# A nanobody against bacterial phosphonoacetate hydrolase

This site on phosphonoacetate hydrolase poses a mixed chemical problem. Its strands offer backbone hydrogen bonds and nonpolar side chains, but charged groups lie among and around them, and a binder must compensate for any water it strips away.

Target sequence: MTCGHEWAREEEAPAGRIVKDAHGNVLTDGDCVVLIKDLPLKGAQVLKGGTKTKPIRLVDGDHEISCKIDGMAVGLKACFVRKA

Starting nanobody: QVQLVESGGGLVQPGGSLRLSCAASGFTFSDYWMNWVRQPPGKGLEWVSGIHPDGDIVTYADSVEGRFTIIRDNDKKMVYLQMTSLKTEDTAVYYCAKDKEPGGHYPGDLNGLESEGQGTQVTVSS

Modelled complex:
């Protein structure tokens, strides 16, 4: 699946790289996001589209968003979310 | 028969990085969650991370979140664990593990996993 990425530069600045949601909105640590599609989790669980997350943390890698769901750290791709 | 072959371990200093690899064969790789588990010296197995069959979602143990990245390549039937900011507590034998069921099991439930390899040793020491 094709996603938009914008991670260009090490911003010698402590802010890190820019992460944008599926609609181009800039995400920052502490934002909440809404899933724009169903995402299967383990154990037959499904994170339904429309689910709003707790505050997120941005991390390096293909799964730019880390948040806690049901007590576990889940990595999400920014292209599958929308800023709440 | 399921085969999982781990590699890439070694000796690194705290703060260092390593990338582990797992070559898989003997099953329909793209149908299964793949996982990394580890066994610290003298301790039991500890689940580390998992990745959905098509790579859309990943899960991490709290102790490695933000430092480790799990990656899969379904064409090559490979799983990787990119480890950064390594700590002495990360010292362990690391195993690649396949979920027993295609839908997977709850994270941290070692009973739902199969590990067939000999593992790869990671030692983080000054």
């Amino acid at each position: 699946m094709t996603c938009g990425h914008e991670w260009a530069r090490e911003e010698e600045a402590p802010a890190g790289r820019i992460v944008k949601d599926a609609h181009g909105n800039v995400l920052t640590d502490g934002d909440c996001v809404v899933l724009i599609k169903d995402l299967p989790l383990k154990g037959a669980q499904v994170l339904k589209g429309g689910t709003k997350t707790k505050p997120i943390r941005l991390v390096d890698g293909d799964h730019e968003i880390s948040c806690k769901i049901d007590g576990m750290a889940v990595g999400l791709k920014a292209c599958f979310v929308r800023k709440a | 028969q399921v085969q999982l072959v781990e590699s890439g371990g070694g000796l690194v200093q705290p703060g260092g990085s390593l990338r582990l690899s797992c070559a898989a064969s003997g099953f329909t790789f793209s149908d299964y969650w793949m996982n990394w588990v580890r066994q610290p010296p003298g301790k039991g197995l500890e689940w580390v991370s998992g990745i959905h069959p098509d790579g859309d979602i990943v899960t991490y143990a709290d102790s490695v979140e933000g430092r480790f990245t799990i990656i899969r390549d379904n064409d090559k039937k490979m799983v990787y664990l990119q480890m950064t900011s390594l700590k002495t507590e990360d010292t362990a034998v690391y195993y690649c593990a396949k979920d027993k069921e295609p839908g997977g099991h709850y994270p941290g439930d070692l009973n739902g996993l199969e590990s067939e390899g000999q593992g790869t040793q990671v030692t983080v020491s000054s």

All structures and outcomes here are predictions from a structural model, unverified by experiment. Residues are numbered sequentially along each chain, without an antibody numbering scheme. Each trial modifies the baseline, the best design so far.

## Trial 1: W33→Y and H105→F

Binder W33 rests against target L41 and K42, while binder H105 grazes target K42 and G43. With W33→Y and H105→F, the nanobody is likely a poorer binder than the starting design, which remains the baseline. No reliable bound arrangement emerges, so contacts cannot explain the loss.

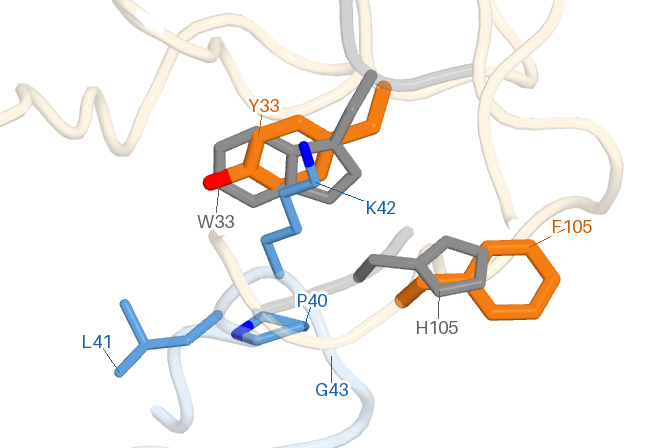
W33→Y and H105→F near target L41, K42 and G43, with old side chains gray, new ones orange and target residues blue. These views use one predicted model apiece and draw its polar contacts as dashes; a bond that most other predictions lack is treated as absent in the text.

## Trial 2: W33→Y, D56→L and V58→I

Binder W33 lies on target L41 and K42, and binder D56 forms a salt bridge with target K37 and touches F80. Binder V58 meets target H63 and G75, pairing with the latter's backbone. With W33→Y, D56→L and V58→I, binding is expected to increase, and all three enter the baseline.

Y33 hydrogen-bonds to the backbone of target L41, L56 lies against target P40 and F80, and I58 keeps the valine's contacts. Nonpolar packing may repay the lost salt bridge, though no single substitution can be credited.

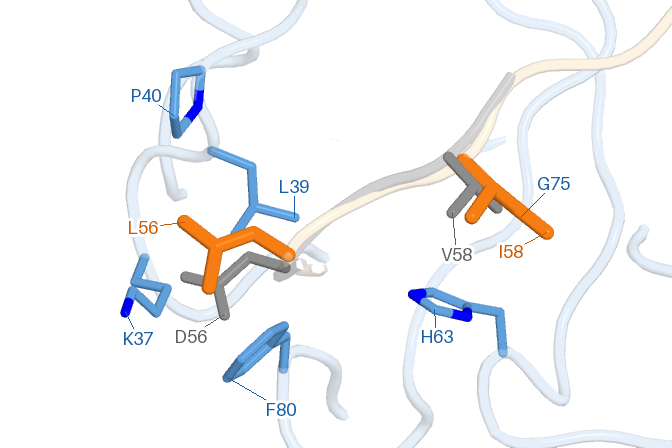
V58→I and D56→L among target K37, P40, H63, G75 and F80.

## Trial 3: Y106→W

Binder Y106 leans on target Q45. With Y106→W introduced, predicted affinity holds steady, and the baseline keeps tyrosine. Tryptophan meets the same glutamine, suggesting that a larger ring finds little more to grip.

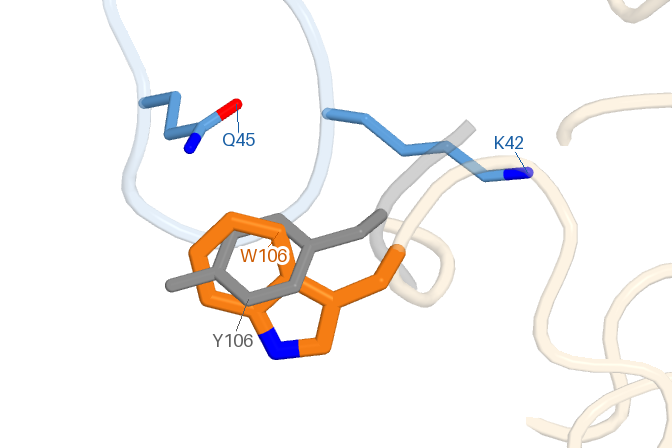
Y106→W beside target K42 and Q45.

## Trial 4: Y33→W

Binder Y33 hydrogen-bonds to the backbone of target L41 and touches K42. The reversal Y33→W improves modelled binding and is carried forward.

Tryptophan packs against both residues. Binder N35 gains a hydrogen bond to target K42 and binder I57 reaches target L41, although binder P107 leaves target M72. In this setting, the altered contacts may outweigh the tyrosine's hydrogen bond.

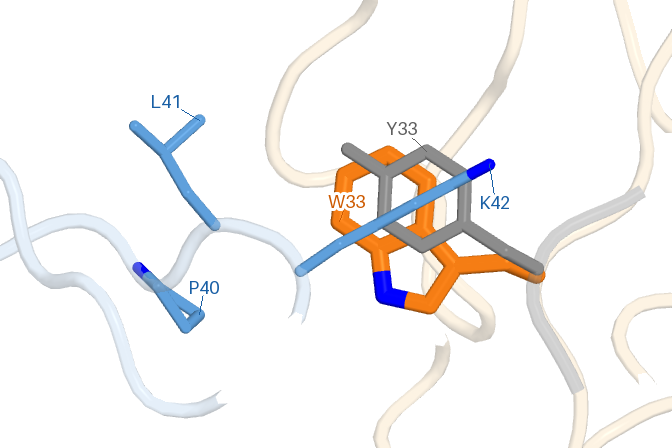
Y33→W beside target P40, L41 and K42.

## Trial 5: I58→L

Binder I58 contacts target H63 and pairs with the backbone of G75. I58→L likely makes a far poorer binder, so isoleucine stays.

Leucine keeps these contacts, but binder Y60 loses hydrogen bonds to target S66 and the V74 backbone. Isoleucine and valine branch at the β-carbon and favor extended strands, which may help align this segment.

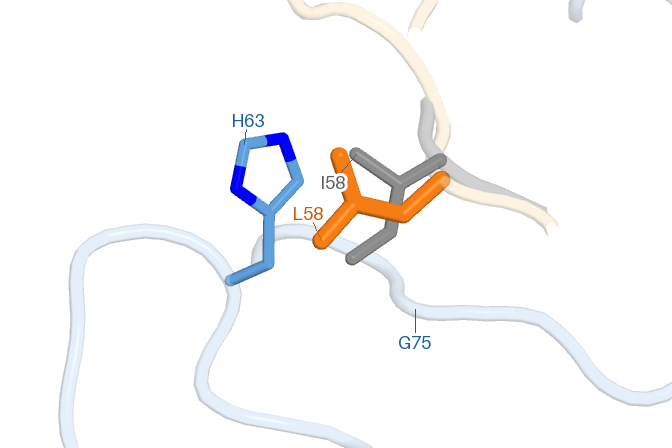
I58→L against target H63 and G75.

## Trial 6: W33→G

Binder W33 covers target L41 and K42. Once W33→G is made, binding is expected to decrease sharply, and the baseline stands.

Glycine makes no lasting contact. Target K42 also loses its bonds to binder N35 and D99, and target L41 loses binder I57. A ring here probably organizes its neighbors as well as supplying surface.

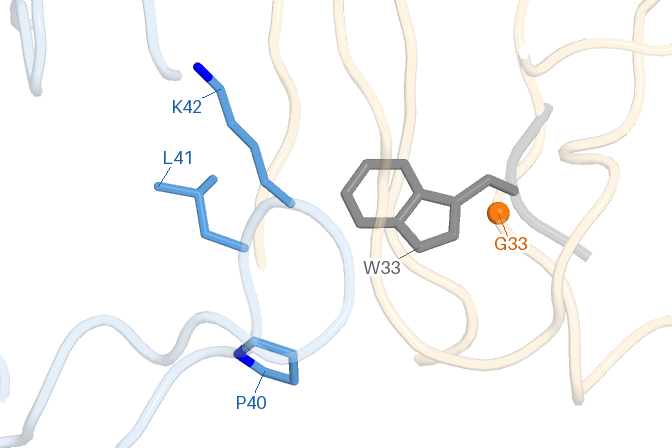
W33→G beside target P40, L41 and K42.

## Trial 7: W33→Y and H105→R

Binder W33 sits on target L41 and K42, and binder H105 brushes target K42 and G43. With W33→Y and H105→R introduced, predicted affinity rises, giving a new baseline.

Y33 regains its hydrogen bond to the backbone of target L41, a residue that binder P107 now also touches. R105 only skims target K42, G43 and Q45. Arginine is the sole difference from the lower-ranked design of trial 2, so it appears to help, though its faint contacts do not explain how.

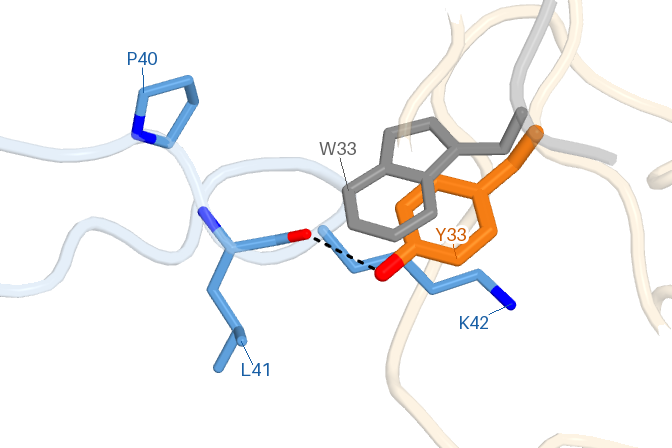
W33→Y beside target P40, L41 and K42.

## Trial 8: N35→Y and G55→Y

Binder N35 hydrogen-bonds to target K42, and the backbone of binder G55 to target H63. Combining N35→Y with G55→Y greatly impairs predicted binding, and neither is kept. The complex has no dependable geometry. Crowding by either new ring is plausible but unproven.

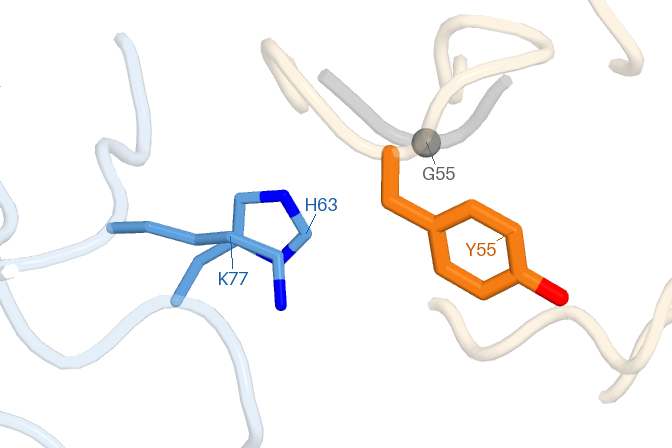
G55→Y near target H63 and K77.

## Trial 9: D99→N and Y106→R

Binder D99 forms a salt bridge with target K42, while binder Y106 now only grazes target K42 and Q45. With D99→N and Y106→R, the nanobody is likely a much poorer binder, and the baseline is unchanged.

N99 has no persistent target contact, and R106 stays peripheral. Removing the lysine's countercharge is a likely cause, although adding a positive charge nearby could contribute.

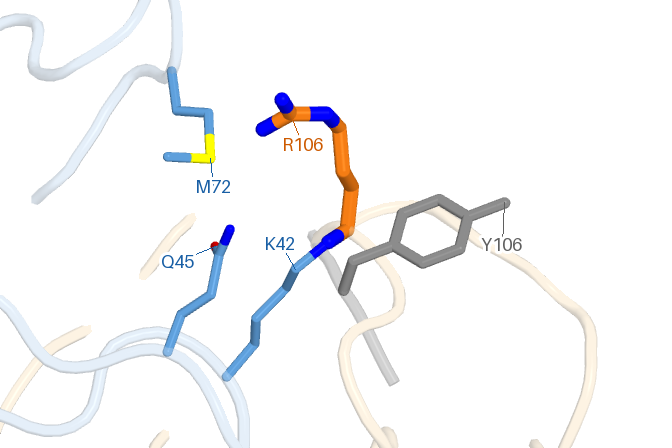
Y106→R near target K42, Q45 and M72.

## Trial 10: I57→N and L113→E

Binder I57 nestles among target L41, V74 and L76, whereas binder L113 scarcely reaches target K42. With I57→N and L113→E, binding is expected to drop steeply, and both are set aside. The bound arrangement is uncertain, but burying a polar amide among nonpolar groups is generally costly. The glutamate's share cannot be separated.

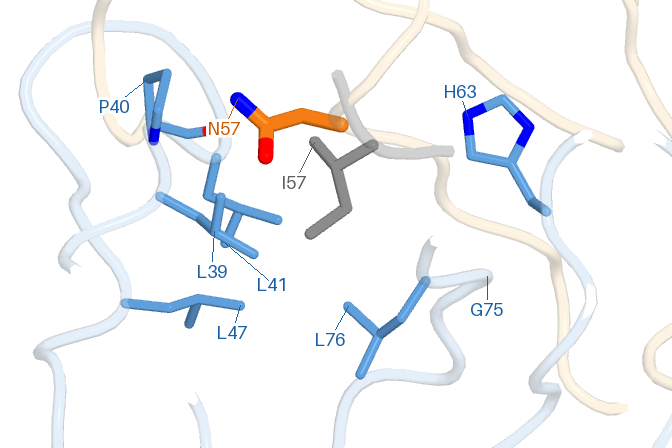
I57→N, overlaid on the earlier design's pose, among target L41, L47 and L76.

## Trial 11: I57→M, I58→Y and D99→E

Binder I57 touches target L41, V74 and L76, binder I58 meets target H63 and G75, and binder D99 pairs with target K42. With I57→M, I58→Y and D99→E introduced, computed affinity falls far below the baseline, which stands.

No trustworthy placement results. Charge and much of the nonpolar character are preserved, so side-chain shape or length may matter at one or more of these positions.

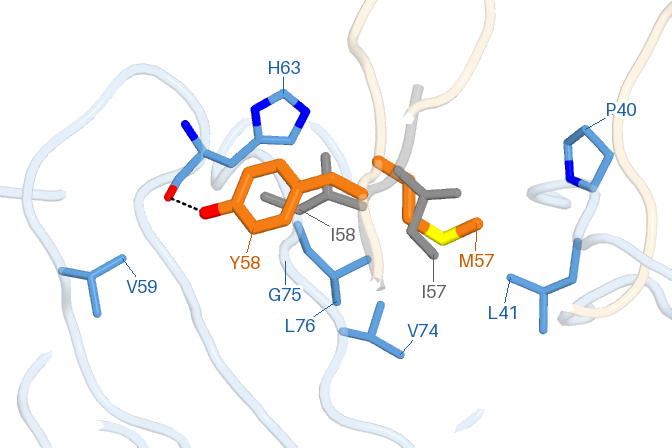
I57→M and I58→Y among target L41, H63, V74, G75 and L76.

## Trial 12: G55→T

Binder G55 hydrogen-bonds through its backbone to target H63. G55→T impairs predicted binding, so glycine stays.

Threonine keeps that bond and adds another to target K77, so contacts alone do not explain the loss. The loop may prefer a backbone conformation that glycine adopts more easily.

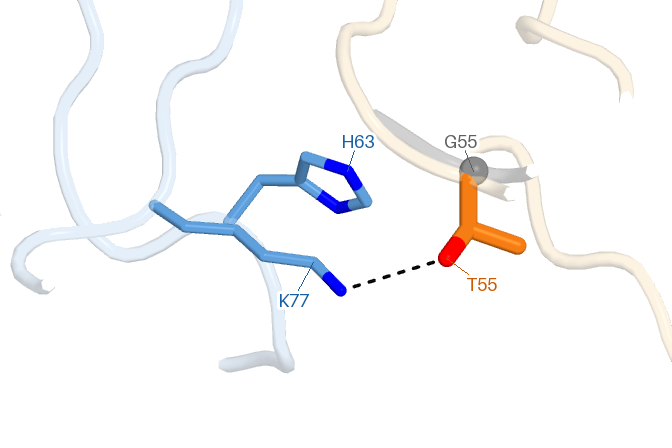
G55→T near target H63 and K77.

## Trial 13: H52→W, I58→Q and R105→S

Binder H52 rests on target P40, binder I58 on target H63 and G75, and binder R105 skims target K42, G43 and Q45. Together, H52→W, I58→Q and R105→S likely give a far poorer binder, and none is retained. With no credible pose to inspect, added bulk, lost β-branching and lost charge all remain possible causes.

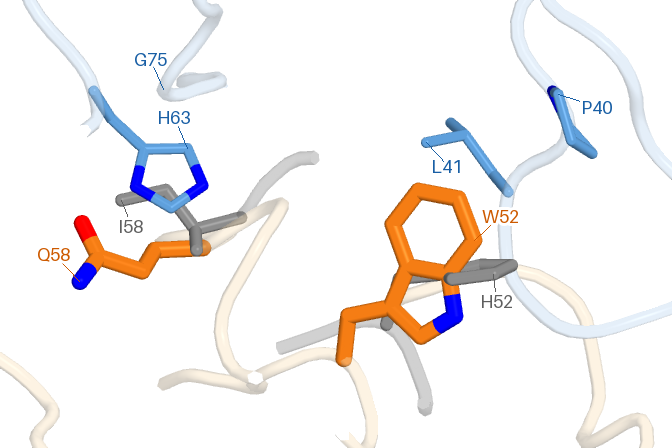
I58→Q and H52→W near target P40, L41, H63 and G75.

## Trial 14: L56→F

Binder L56 lies against target P40 and F80. Once L56→F is made, binding is expected to decrease greatly, and leucine stays. Phenylalanine touches the same partners, leaving the loss unexplained by contacts. Its rigid ring may fit this patch less comfortably.

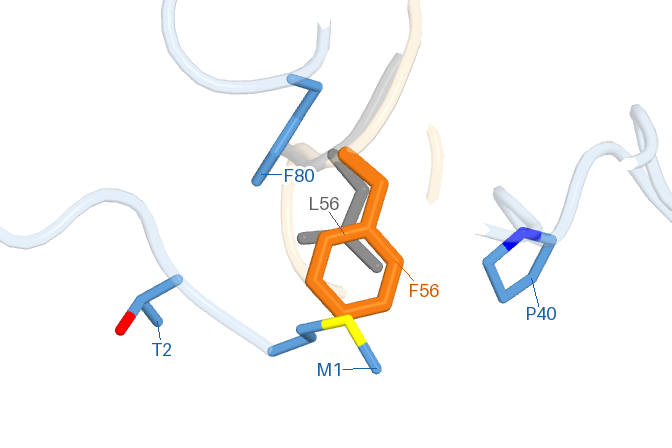
L56→F near target M1, T2, P40 and F80.

## Trial 15: L56→D and R105→F

Binder L56 covers target P40 and F80, while binder R105 lightly touches target K42, G43 and Q45. With L56→D and R105→F introduced, predicted affinity falls sharply, and the baseline holds.

The model settles on no reliable complex, as in trial 1, which also placed phenylalanine at binder position 105. That residue, the loss of leucine's packing, or both may be responsible.

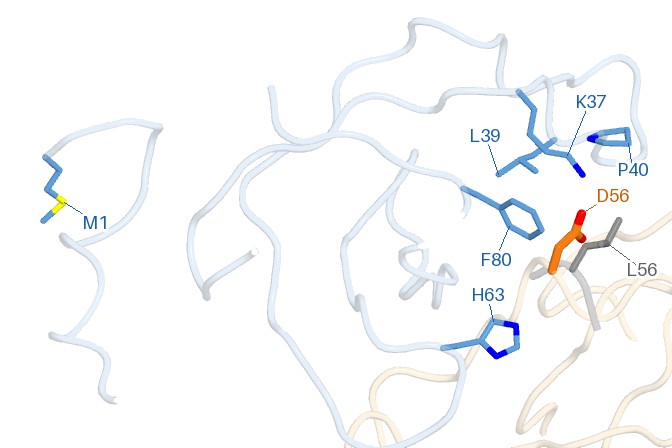
L56→D near target K37, P40 and F80.

## Trial 16: G55→Y

Binder G55 meets target H63 through a backbone hydrogen bond. G55→Y alone impairs modelled binding and is not kept. The bond survives, as it does with threonine, supporting the inference that this loop accommodates side chains poorly at this position.

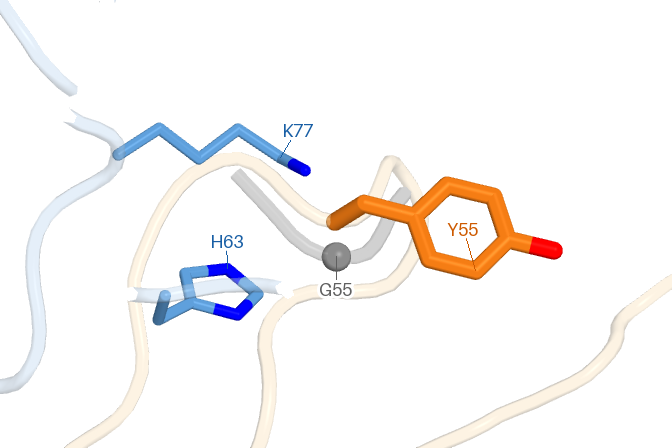
G55→Y beside target H63 and K77.

## Trial 17: Y33→E, H52→W and I58→S

Binder Y33 engages target L41 and K42, binder H52 touches target P40, and binder I58 meets target H63 and G75. With Y33→E, H52→W and I58→S, the nanobody is likely a far poorer binder than the baseline, which stands. Its placement is unresolved. Disturbing several packing surfaces at once probably costs too much, but the blame cannot be divided.

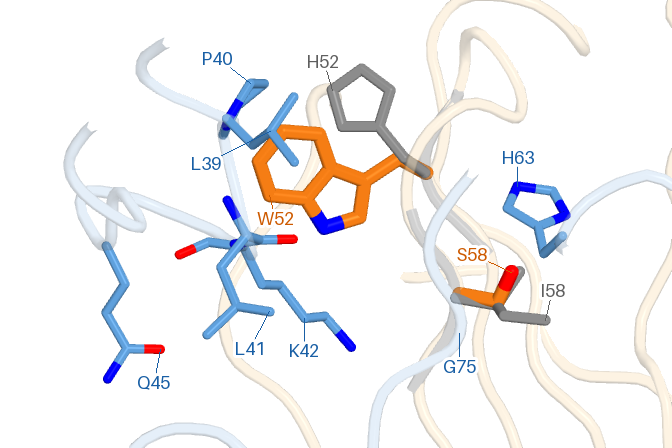
H52→W and I58→S, overlaid on the earlier design's pose, near target P40, L41, H63 and G75.

## The design with W33→Y, D56→L, V58→I and H105→R

The best design overall comes from trial 7. It is predicted to bind far better than the starting nanobody, with moderate confidence in the modelled interface.

Final sequence: QVQLVESGGGLVQPGGSLRLSCAASGFTFSDYYMNWVRQPPGKGLEWVSGIHPDGLIITYADSVEGRFTIIRDNDKKMVYLQMTSLKTEDTAVYYCAKDKEPGGRYPGDLNGLESEGQGTQVTVSS

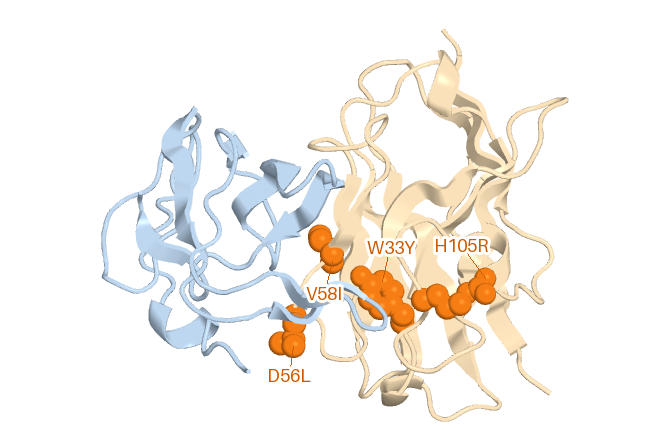
The final complex, with the target pale blue, the binder pale orange and side chains that differ from the start as orange spheres.

## What this target wants from a binder

The predictions favor aliphatic side chains at binder positions 56 to 58: leucine against target P40 and F80, isoleucine among target L41, V74 and L76, and β-branched isoleucine beside target H63. Binder I58 and Y60 pair their backbones with target G75 and A73, and binder D62 adds a salt bridge to target K68.

Around target K42, they favor an aromatic ring at binder position 33, with binder N35 as a hydrogen-bond partner and D99 as the countercharge. Tryptophan at 33 ranks above tyrosine when 105 is histidine. Tyrosine with arginine at 105 ranks higher still, and tryptophan with arginine is untested.

In the binder, the predictions argue against replacing G55, removing the ring at 33, or placing phenylalanine at 56 or leucine at 58. Less directly, since the evidence comes from combined substitutions, they also disfavor a polar residue at 57 and a neutral one at 99.